# A helical minibinder against a macro domain-containing protein

A loop lysine, ringed by acidic binder side chains, was the most distinctive residue of this site on the target, a macro domain-containing protein. All structures, gains, losses and ties described here were computed rather than measured.

Target sequence: MIEERIKGDVFPYLMKKDNNFDAFVHGCNCFCTMGKGIAPLVKKHFYAAYEADLLTEKGDRSKLGDYTWAWFNEYKLEIINAYTQYDYRKAYGDTDINVSYHAIREVFRKLNKDYRGCRFAIPKIGAGLAGGDWELIEKIINEETPHLHITLFYLED

Starting binder, 64 residues: GLTKEQLLEAAVEDFENTVDESISDFRHALRKGKDPEEALEEFLEDLEAVAEDFENFVEHVLSL

A model of the two together, with the target as the first chain:
Amino acid sequence: MIEERIKGDVFPYLMKKDNNFDAFVHGCNCFCTMGKGIAPLVKKHFYAAYEADLLTEKGDRSKLGDYTWAWFNEYKLEIINAYTQYDYRKAYGDTDINVSYHAIREVFRKLNKDYRGCRFAIPKIGAGLAGGDWELIEKIINEETPHLHITLFYLED
Amino acid sequence: GLTKEQLLEAAVEDFENTVDESISDFRHALRKGKDPEEALEEFLEDLEAVAEDFENFVEHVLSL
Repeated sequence: MIEERIKGDVFPYLMKKDNNFDAFVHGCNCFCTMGKGIAPLVKKHFYAAYEADLLTEKGDRSKLGDYTWAWFNEYKLEIINAYTQYDYRKAYGDTDINVSYHAIREVFRKLNKDYRGCRFAIPKIGAGLAGGDWELIEKIINEETPHLHITLFYLED
Repeated sequence: GLTKEQLLEAAVEDFENTVDESISDFRHALRKGKDPEEALEEFLEDLEAVAEDFENFVEHVLSL
């Protein structure tokens, strides 16, 4: 569950040999595009995570609710690409929401099983550019992650 | 792993898709009634960031 909240840029906390984290999770689309938000920084600082995403099939809806990863031995850190939205483009119509709440539930349920007892850093996955309701996303994450120790990093109140 | 050629092709595709995303965001902002001058400024800032990200990633690939 989310046990701590830190206002600040997450990358300095991750990029040191004695960090307090086993994993960092960020939200991804299913088209292997890391062009906006936090994703370009993942591509810049954690290149092997971007390569792991590129090895998947572009536009594969079955990636929703699943994840890929890369291990960074320098930091003892796993970078997790969580497939929480299908397209990077906003849909034509009245909705501003690209995030799938179902995919968020599915991926965190898997992470809770696969990374039992681990210390996680996350941003506000699915909020901001993806248009999701963070209060709902936080509730879903907490419901699905009783075995994880999660620290939320955020930039604005 | 991926070859340099495959990574350079991925960089081009990522650039194209991110430009498309920025265009989509601009059109969406106008449909939602955002001030056109403010929407344009944000779009141009997006394109500058996209170009910088493209340059940085290509430089990384060429250093491999």

That lysine was target Lys36. Each round made swaps in the incumbent, the best design so far. Swapped residues always belong to the binder, and the partners they touched belong to the target.

## The N-terminal loop and the Leu54 patch

Round 1 tried Leu2Lys + Ser22Trp. Leu2 had rested on target Glu51, Leu54 and Leu55, and Ser22 had hydrogen-bonded to Lys36. The variant was predicted to be a weaker binder than the incumbent. No reliable pose emerged, but a charge beside leucines or a bulky ring near Lys36 may have fitted poorly.

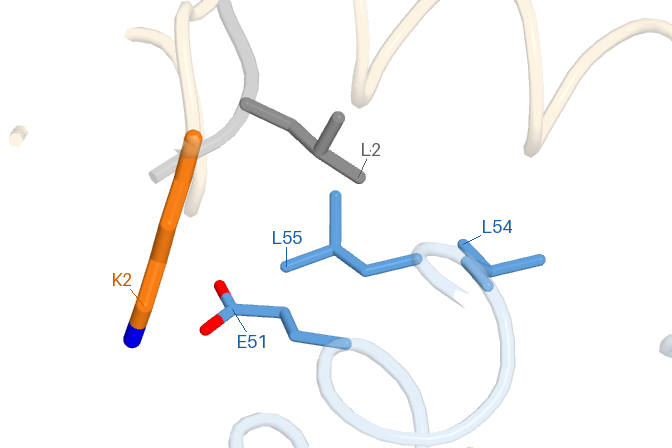
Leu2Lys, with the old side chain gray, the new one orange, and target Glu51, Leu54 and Leu55 blue. Here and below, any dashes link polar atoms that lie close in one sampled model; the text goes by what most predictions agree on, which may be fewer bonds.

Round 2 assessed Leu2Val + Leu7Phe + Ser22Gln, changing the same positions and a leucine that lay against target Tyr47. Modelled binding was weaker than the incumbent's. The placement was uncertain, though valine may have been too short to cover the leucine patch.

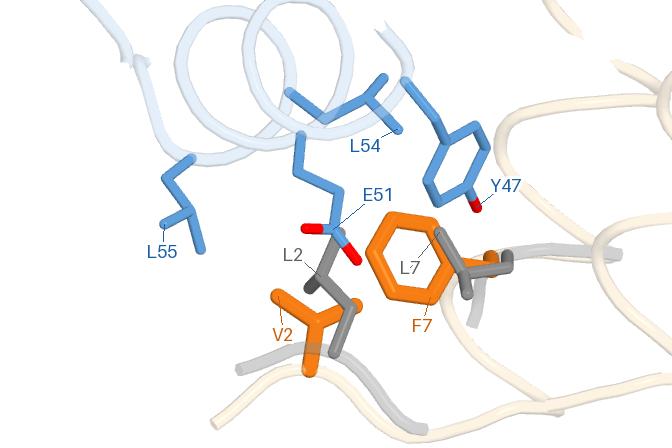
Leu2Val and Leu7Phe with target Tyr47, Glu51, Leu54 and Leu55.

## The central face around Lys36 and Tyr88

Round 3 made Ala10Leu + Asp14Leu + Glu21Ser. Ala10 had touched target Leu54, Asp14 had bonded to Lys43 and the Met34 backbone, and Glu21 had lain against Lys36 and Tyr88. Predicted engagement faded, leaving no dependable pose. One plausible cause was that leucine could make neither Asp14's salt bridge nor its hydrogen bond.

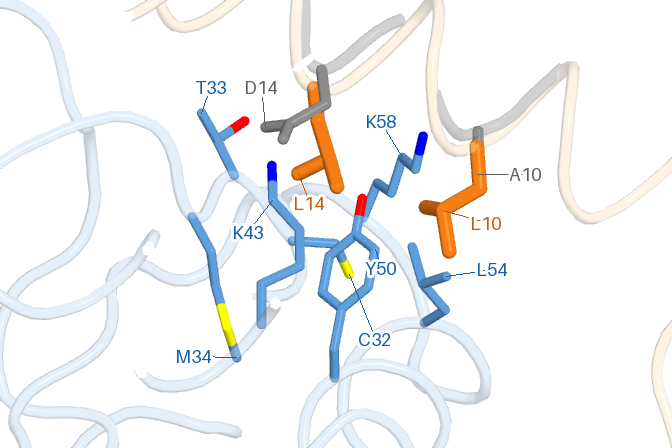
Asp14Leu and Ala10Leu, laid onto the earlier pose, with target Met34, Lys43 and Leu54.

Round 4, Asp25Glu + Asp46Ala, changed aspartates that formed salt bridges with target Lys36 and, for Asp25, also Lys90. Next to the incumbent, the variant was computed to bind worse. Its contacts were unresolved, but moving one carboxylate and deleting another may have upset the charge pairing.

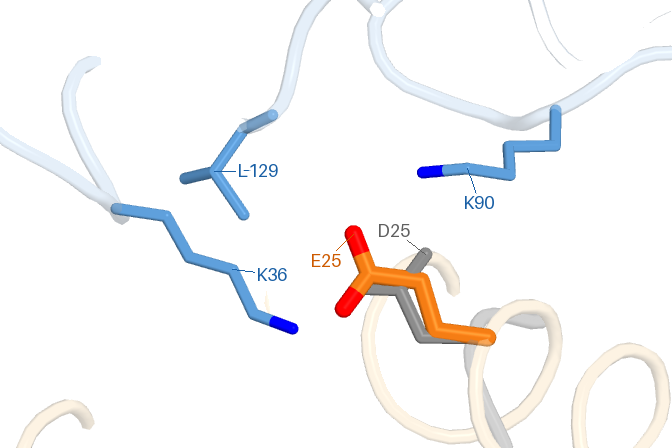
Asp25Glu, laid onto the earlier pose, with target Lys36, Lys90 and Leu129.

Round 5 introduced Asp20Glu + His28Phe. Asp20 had only grazed target Tyr88, while His28 had touched Lys90 and hydrogen-bonded to Asp96. The modelled complex was tighter, and both swaps were carried forward. Glu20 hydrogen-bonded to Tyr88 and formed a salt bridge with Arg89, while Phe28 kept the Lys90 contact. Glutamate's extra methylene probably supplied useful reach, although neither swap was tested alone.

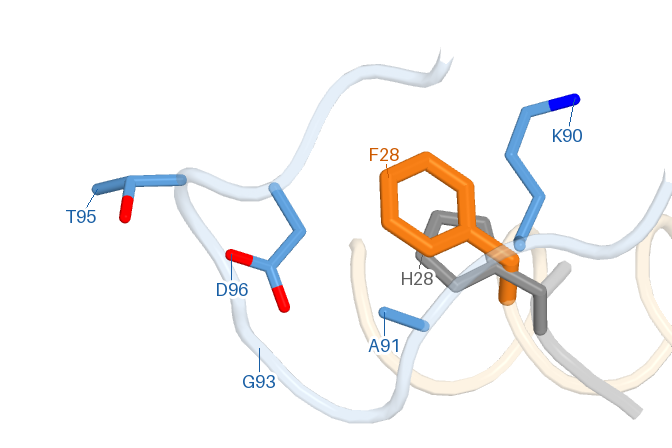
His28Phe with target Lys90, Thr95 and Asp96.

Round 6 tried Thr18Leu + Ser24Glu + Asp46Met. Thr18 had sat against target Gly35 and Lys36, Ser24 had bonded to the Lys90 backbone, and Asp46 had paired with Lys36. The design became a much weaker predicted binder, without a trustworthy pose. Larger side chains at 18 and 24 may have crowded the target's backbone.

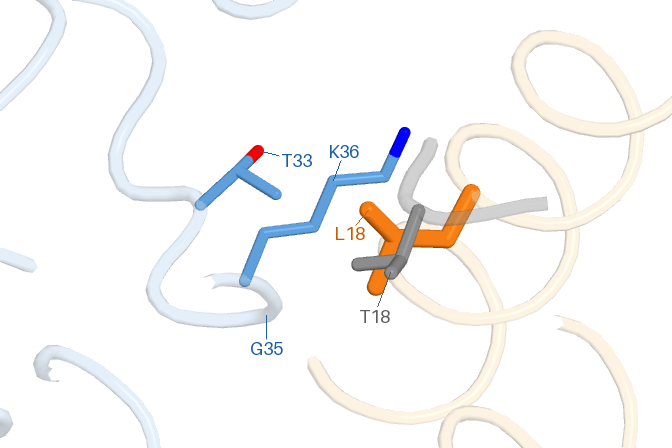
Thr18Leu with target Thr33, Gly35 and Lys36.

Round 7, Glu20Leu + Asp46Arg, replaced the acids paired with target Arg89 and Lys36, respectively. This variant was predicted to be a far weaker binder and could not be placed reliably. Losing both acids while adding a positive charge probably suited this basic surface badly.

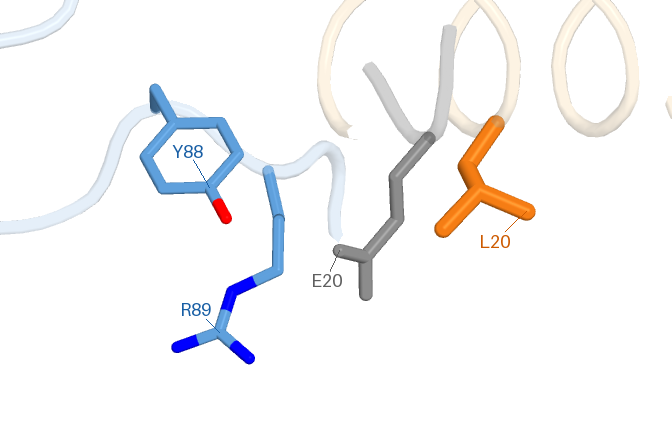
Glu20Leu with target Tyr88 and Arg89.

## The second helix and Tyr47

Round 8 assessed Leu2Phe + Phe57His + His60Arg. Leu2 had covered the target's Leu54 patch, Phe57 had met Lys43, Tyr47 and Tyr50, and His60 had leaned on Tyr47. Computed binding was far stronger than the incumbent's, and all three swaps were kept. Phe2 covered the same patch without Leu2's backbone hydrogen bond to Glu51. His57 kept its neighbours and added a hydrogen bond to Tyr47, and Arg60 bonded to the Lys44 backbone. A broader nonpolar surface and the new polar contacts may each have contributed.

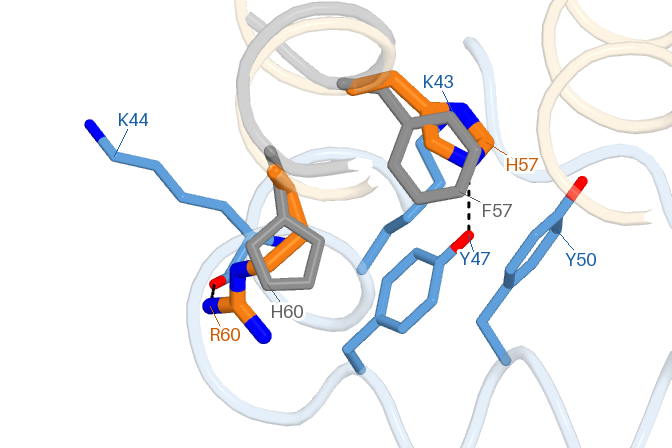
Phe57His and His60Arg with target Lys43, Lys44, Tyr47 and Tyr50.

Round 9 made Asp46Trp + Leu64Phe. Asp46 had paired with target Lys36, while Leu64 had no lasting partner. Predicted engagement remained steady, and the incumbent stayed. Trp46 lay against Lys36 and Leu129, Phe64 reached Tyr47, and binder Arg31 met Tyr92. The added packing may have offset the lost salt bridge.

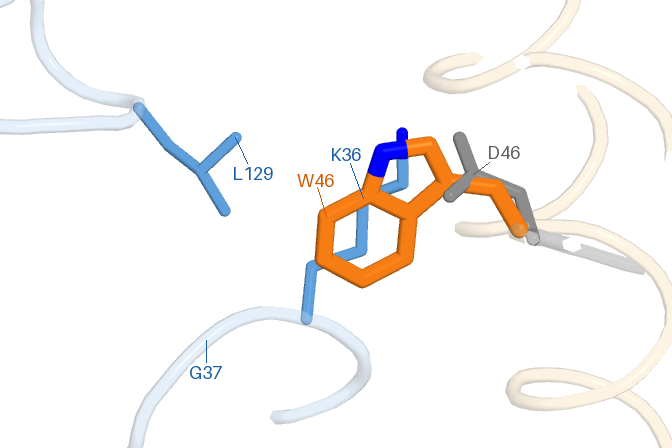
Asp46Trp with target Lys36, Gly37 and Leu129.

Round 10, Ser24Gln + His57Asp, changed the residues hydrogen-bonded to the target's Lys90 backbone and Tyr47, respectively. Next to the incumbent, the variant was expected to bind far worse. Gln24 only brushed Arg89 and Lys90, and Asp57 gained a salt bridge with Lys43 but left Tyr47 and Tyr50. Binder Asp14, Asn17 and Glu20 also lost hydrogen bonds, suggesting a wider shift that the new charge pair could not repay.

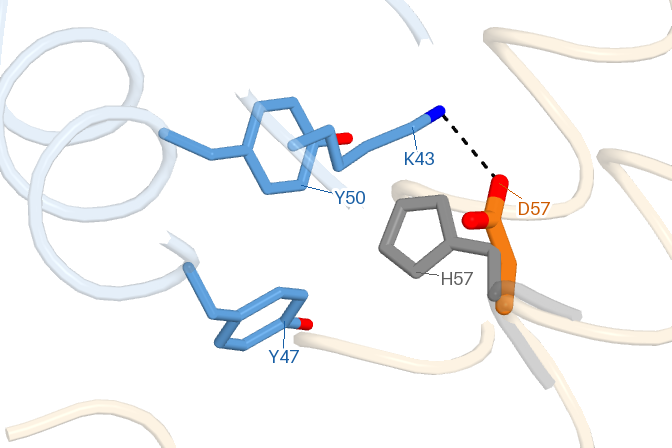
His57Asp with target Lys43, Tyr47 and Tyr50.

Round 11 introduced Phe2Ala + Glu20Tyr + His57Glu. Phe2 had covered the target's leucine patch, Glu20 had held Tyr88 and Arg89, and His57 had sat against Tyr47 and Tyr50. The predicted complex was far weaker, with no clear geometry. Removing both rings and Arg89's acidic partner probably loosened several regions at once.

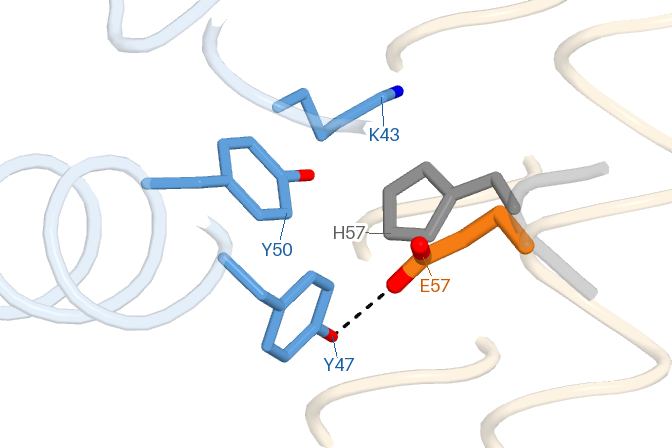
His57Glu with target Lys43, Tyr47 and Tyr50.

## The first helix along the target's loops

Round 12 tried Glu21Val + Asp25Lys. Glu21 had touched target Lys36 and Tyr88, and Asp25 had bridged Lys36 and Lys90. The design became a much weaker binder in the model. No pose was dependable, but a lysine placed between the target's lysines would probably be repelled.

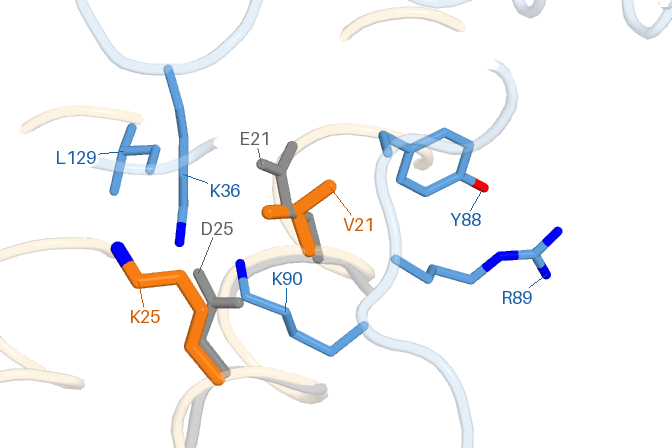
Glu21Val and Asp25Lys, laid onto the earlier pose, with target Lys36, Tyr88 and Lys90.

Round 13 made Phe2Asn + Asp14His. Phe2 had rested on the target's leucines, and Asp14 had bonded to Lys43, Tyr50 and the Met34 backbone. The variant was a far weaker predicted binder, and its placement was uncertain. Asparagine may have been too polar for the patch, and histidine a poor substitute for a compact carboxylate.

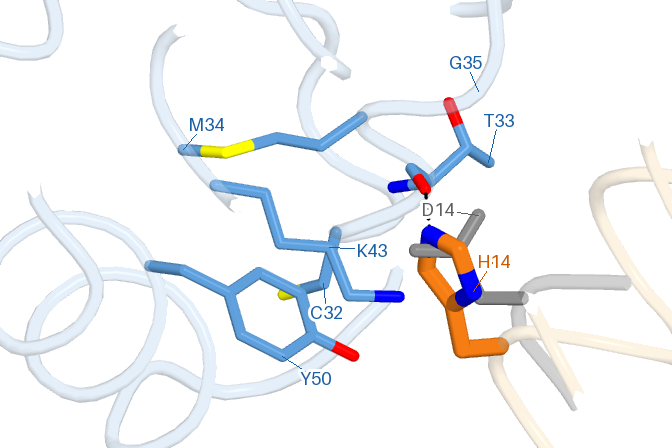
Asp14His with target Thr33, Met34, Lys43 and Tyr50.

## The helix ends and nearby lysines

Round 14 assessed Phe28Tyr + Arg60Met. Phe28 had touched target Lys90, Thr95 and Asp96, while Arg60 had contacted Tyr47 and the Lys44 backbone. Computed binding was on par with the incumbent's, and neither swap was kept. Tyr28 retained Lys90, Met60 retained Tyr47, and binder Arg31 met Tyr92. The bond to Lys44 therefore seemed dispensable.

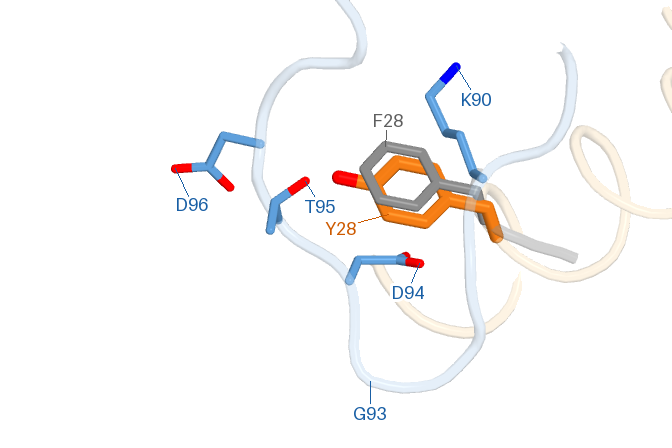
Phe28Tyr with target Lys90, Thr95 and Asp96.

Round 15, Glu13Asn + Arg60Val, changed the salt-bridge partner of target Lys58 and the arginine beside Lys44 and Tyr47. Predicted engagement held steady, so the incumbent remained. Asn13 scarcely reached Lys58, while binder Val60, Val61 and Leu64 gathered on Tyr47. Either the salt bridge mattered little or the extra packing compensated.

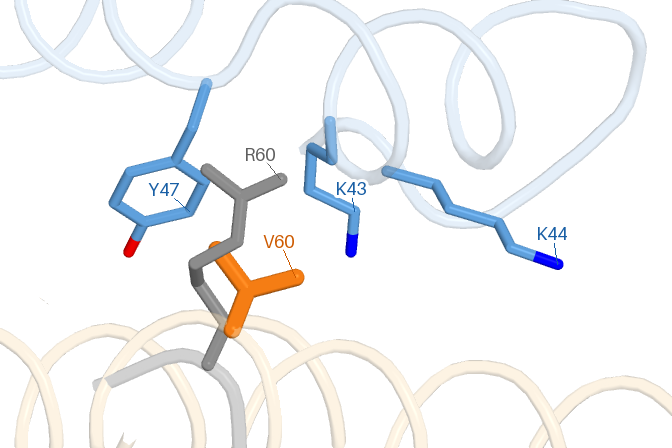
Arg60Val with target Lys43, Lys44 and Tyr47.

Round 16 tried Ala10Ile + Asp53Tyr + Arg60Val. Ala10 had touched target Leu54, Asp53 had met Pro40 and paired with Lys43, and Arg60 had contacted Lys44 and Tyr47. Next to the incumbent, the variant was modelled to bind far worse, with no reliable pose. Since Val60 had been tolerated before, crowding at 10 or loss of the acid at 53 seemed the likelier cause.

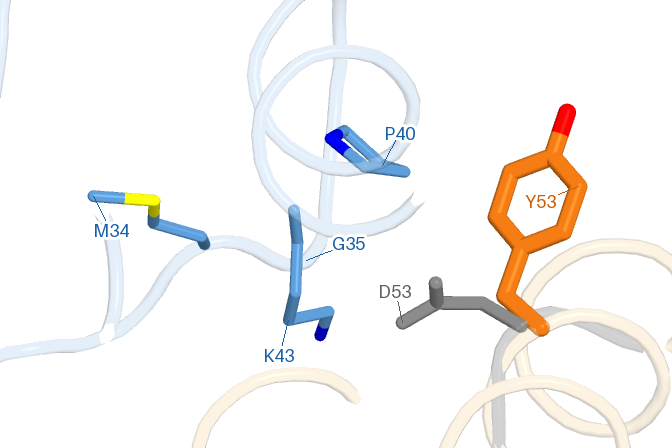
Asp53Tyr, laid onto the earlier pose, with target Met34, Pro40 and Lys43.

Round 17 introduced Ser22Thr + Arg60His. Ser22 had hydrogen-bonded to target Lys36, and Arg60 to the Lys44 backbone. The predicted complex was tighter, and both swaps were kept. Thr22 only skimmed Lys36, and the restored His60 leaned on Tyr47. Binder Lys32 gained a salt bridge with Asp96, while binder Phe28 left Thr95. These contacts did not clearly explain the gain.

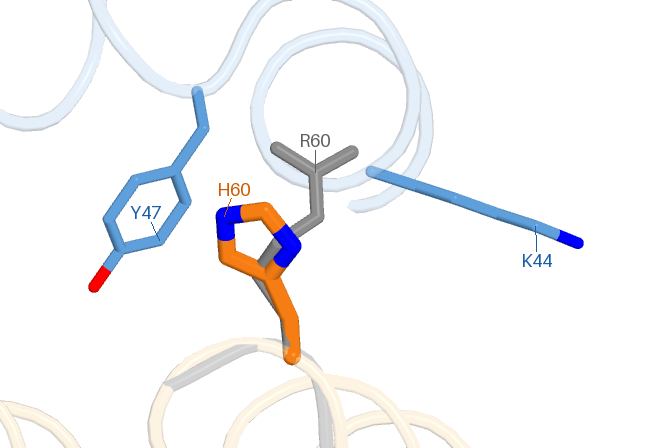
Arg60His with target Lys44 and Tyr47.

## The whole interface

The best design came from round 17 and was predicted to bind far better than the start. Its net changes were Leu2Phe + Asp20Glu + Ser22Thr + His28Phe + Phe57His.

Final binder: GFTKEQLLEAAVEDFENTVEETISDFRFALRKGKDPEEALEEFLEDLEAVAEDFENHVEHVLSL

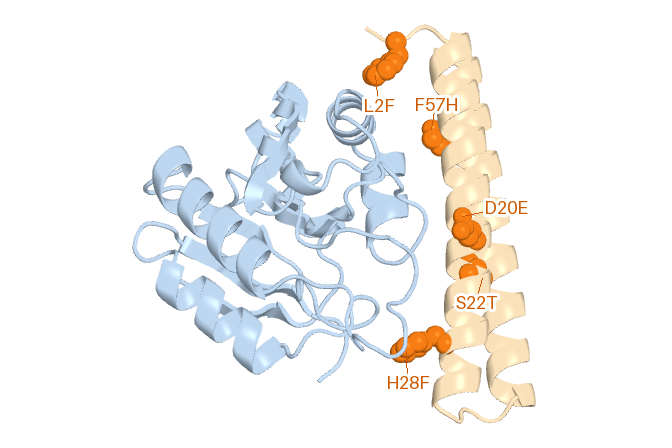
The final complex, with the target pale blue, the binder pale orange, and side chains that differ from the start as orange spheres.

The predictions favored an acidic binder face against the target's basic residues: Asp14 and Asp53 for Lys43, Asp25 for Lys36 and Lys90, Glu21 beside Lys36, and the longer Glu20 for Tyr88 and Arg89. They also favored small residues at binder positions 10, 18 and 24, a large nonpolar residue at 2, and a hydrogen-bonding ring at 57. Binder positions 13, 28, 46, 60 and 64 accepted some alternatives.

Because swaps always came in groups, these single-position preferences remain inferences. The predictions disfavored combinations that put positive charge near target Lys36, added bulk close to the target's loop backbones, removed binder Asp14, made position 2 small or polar, or placed an acid at 57.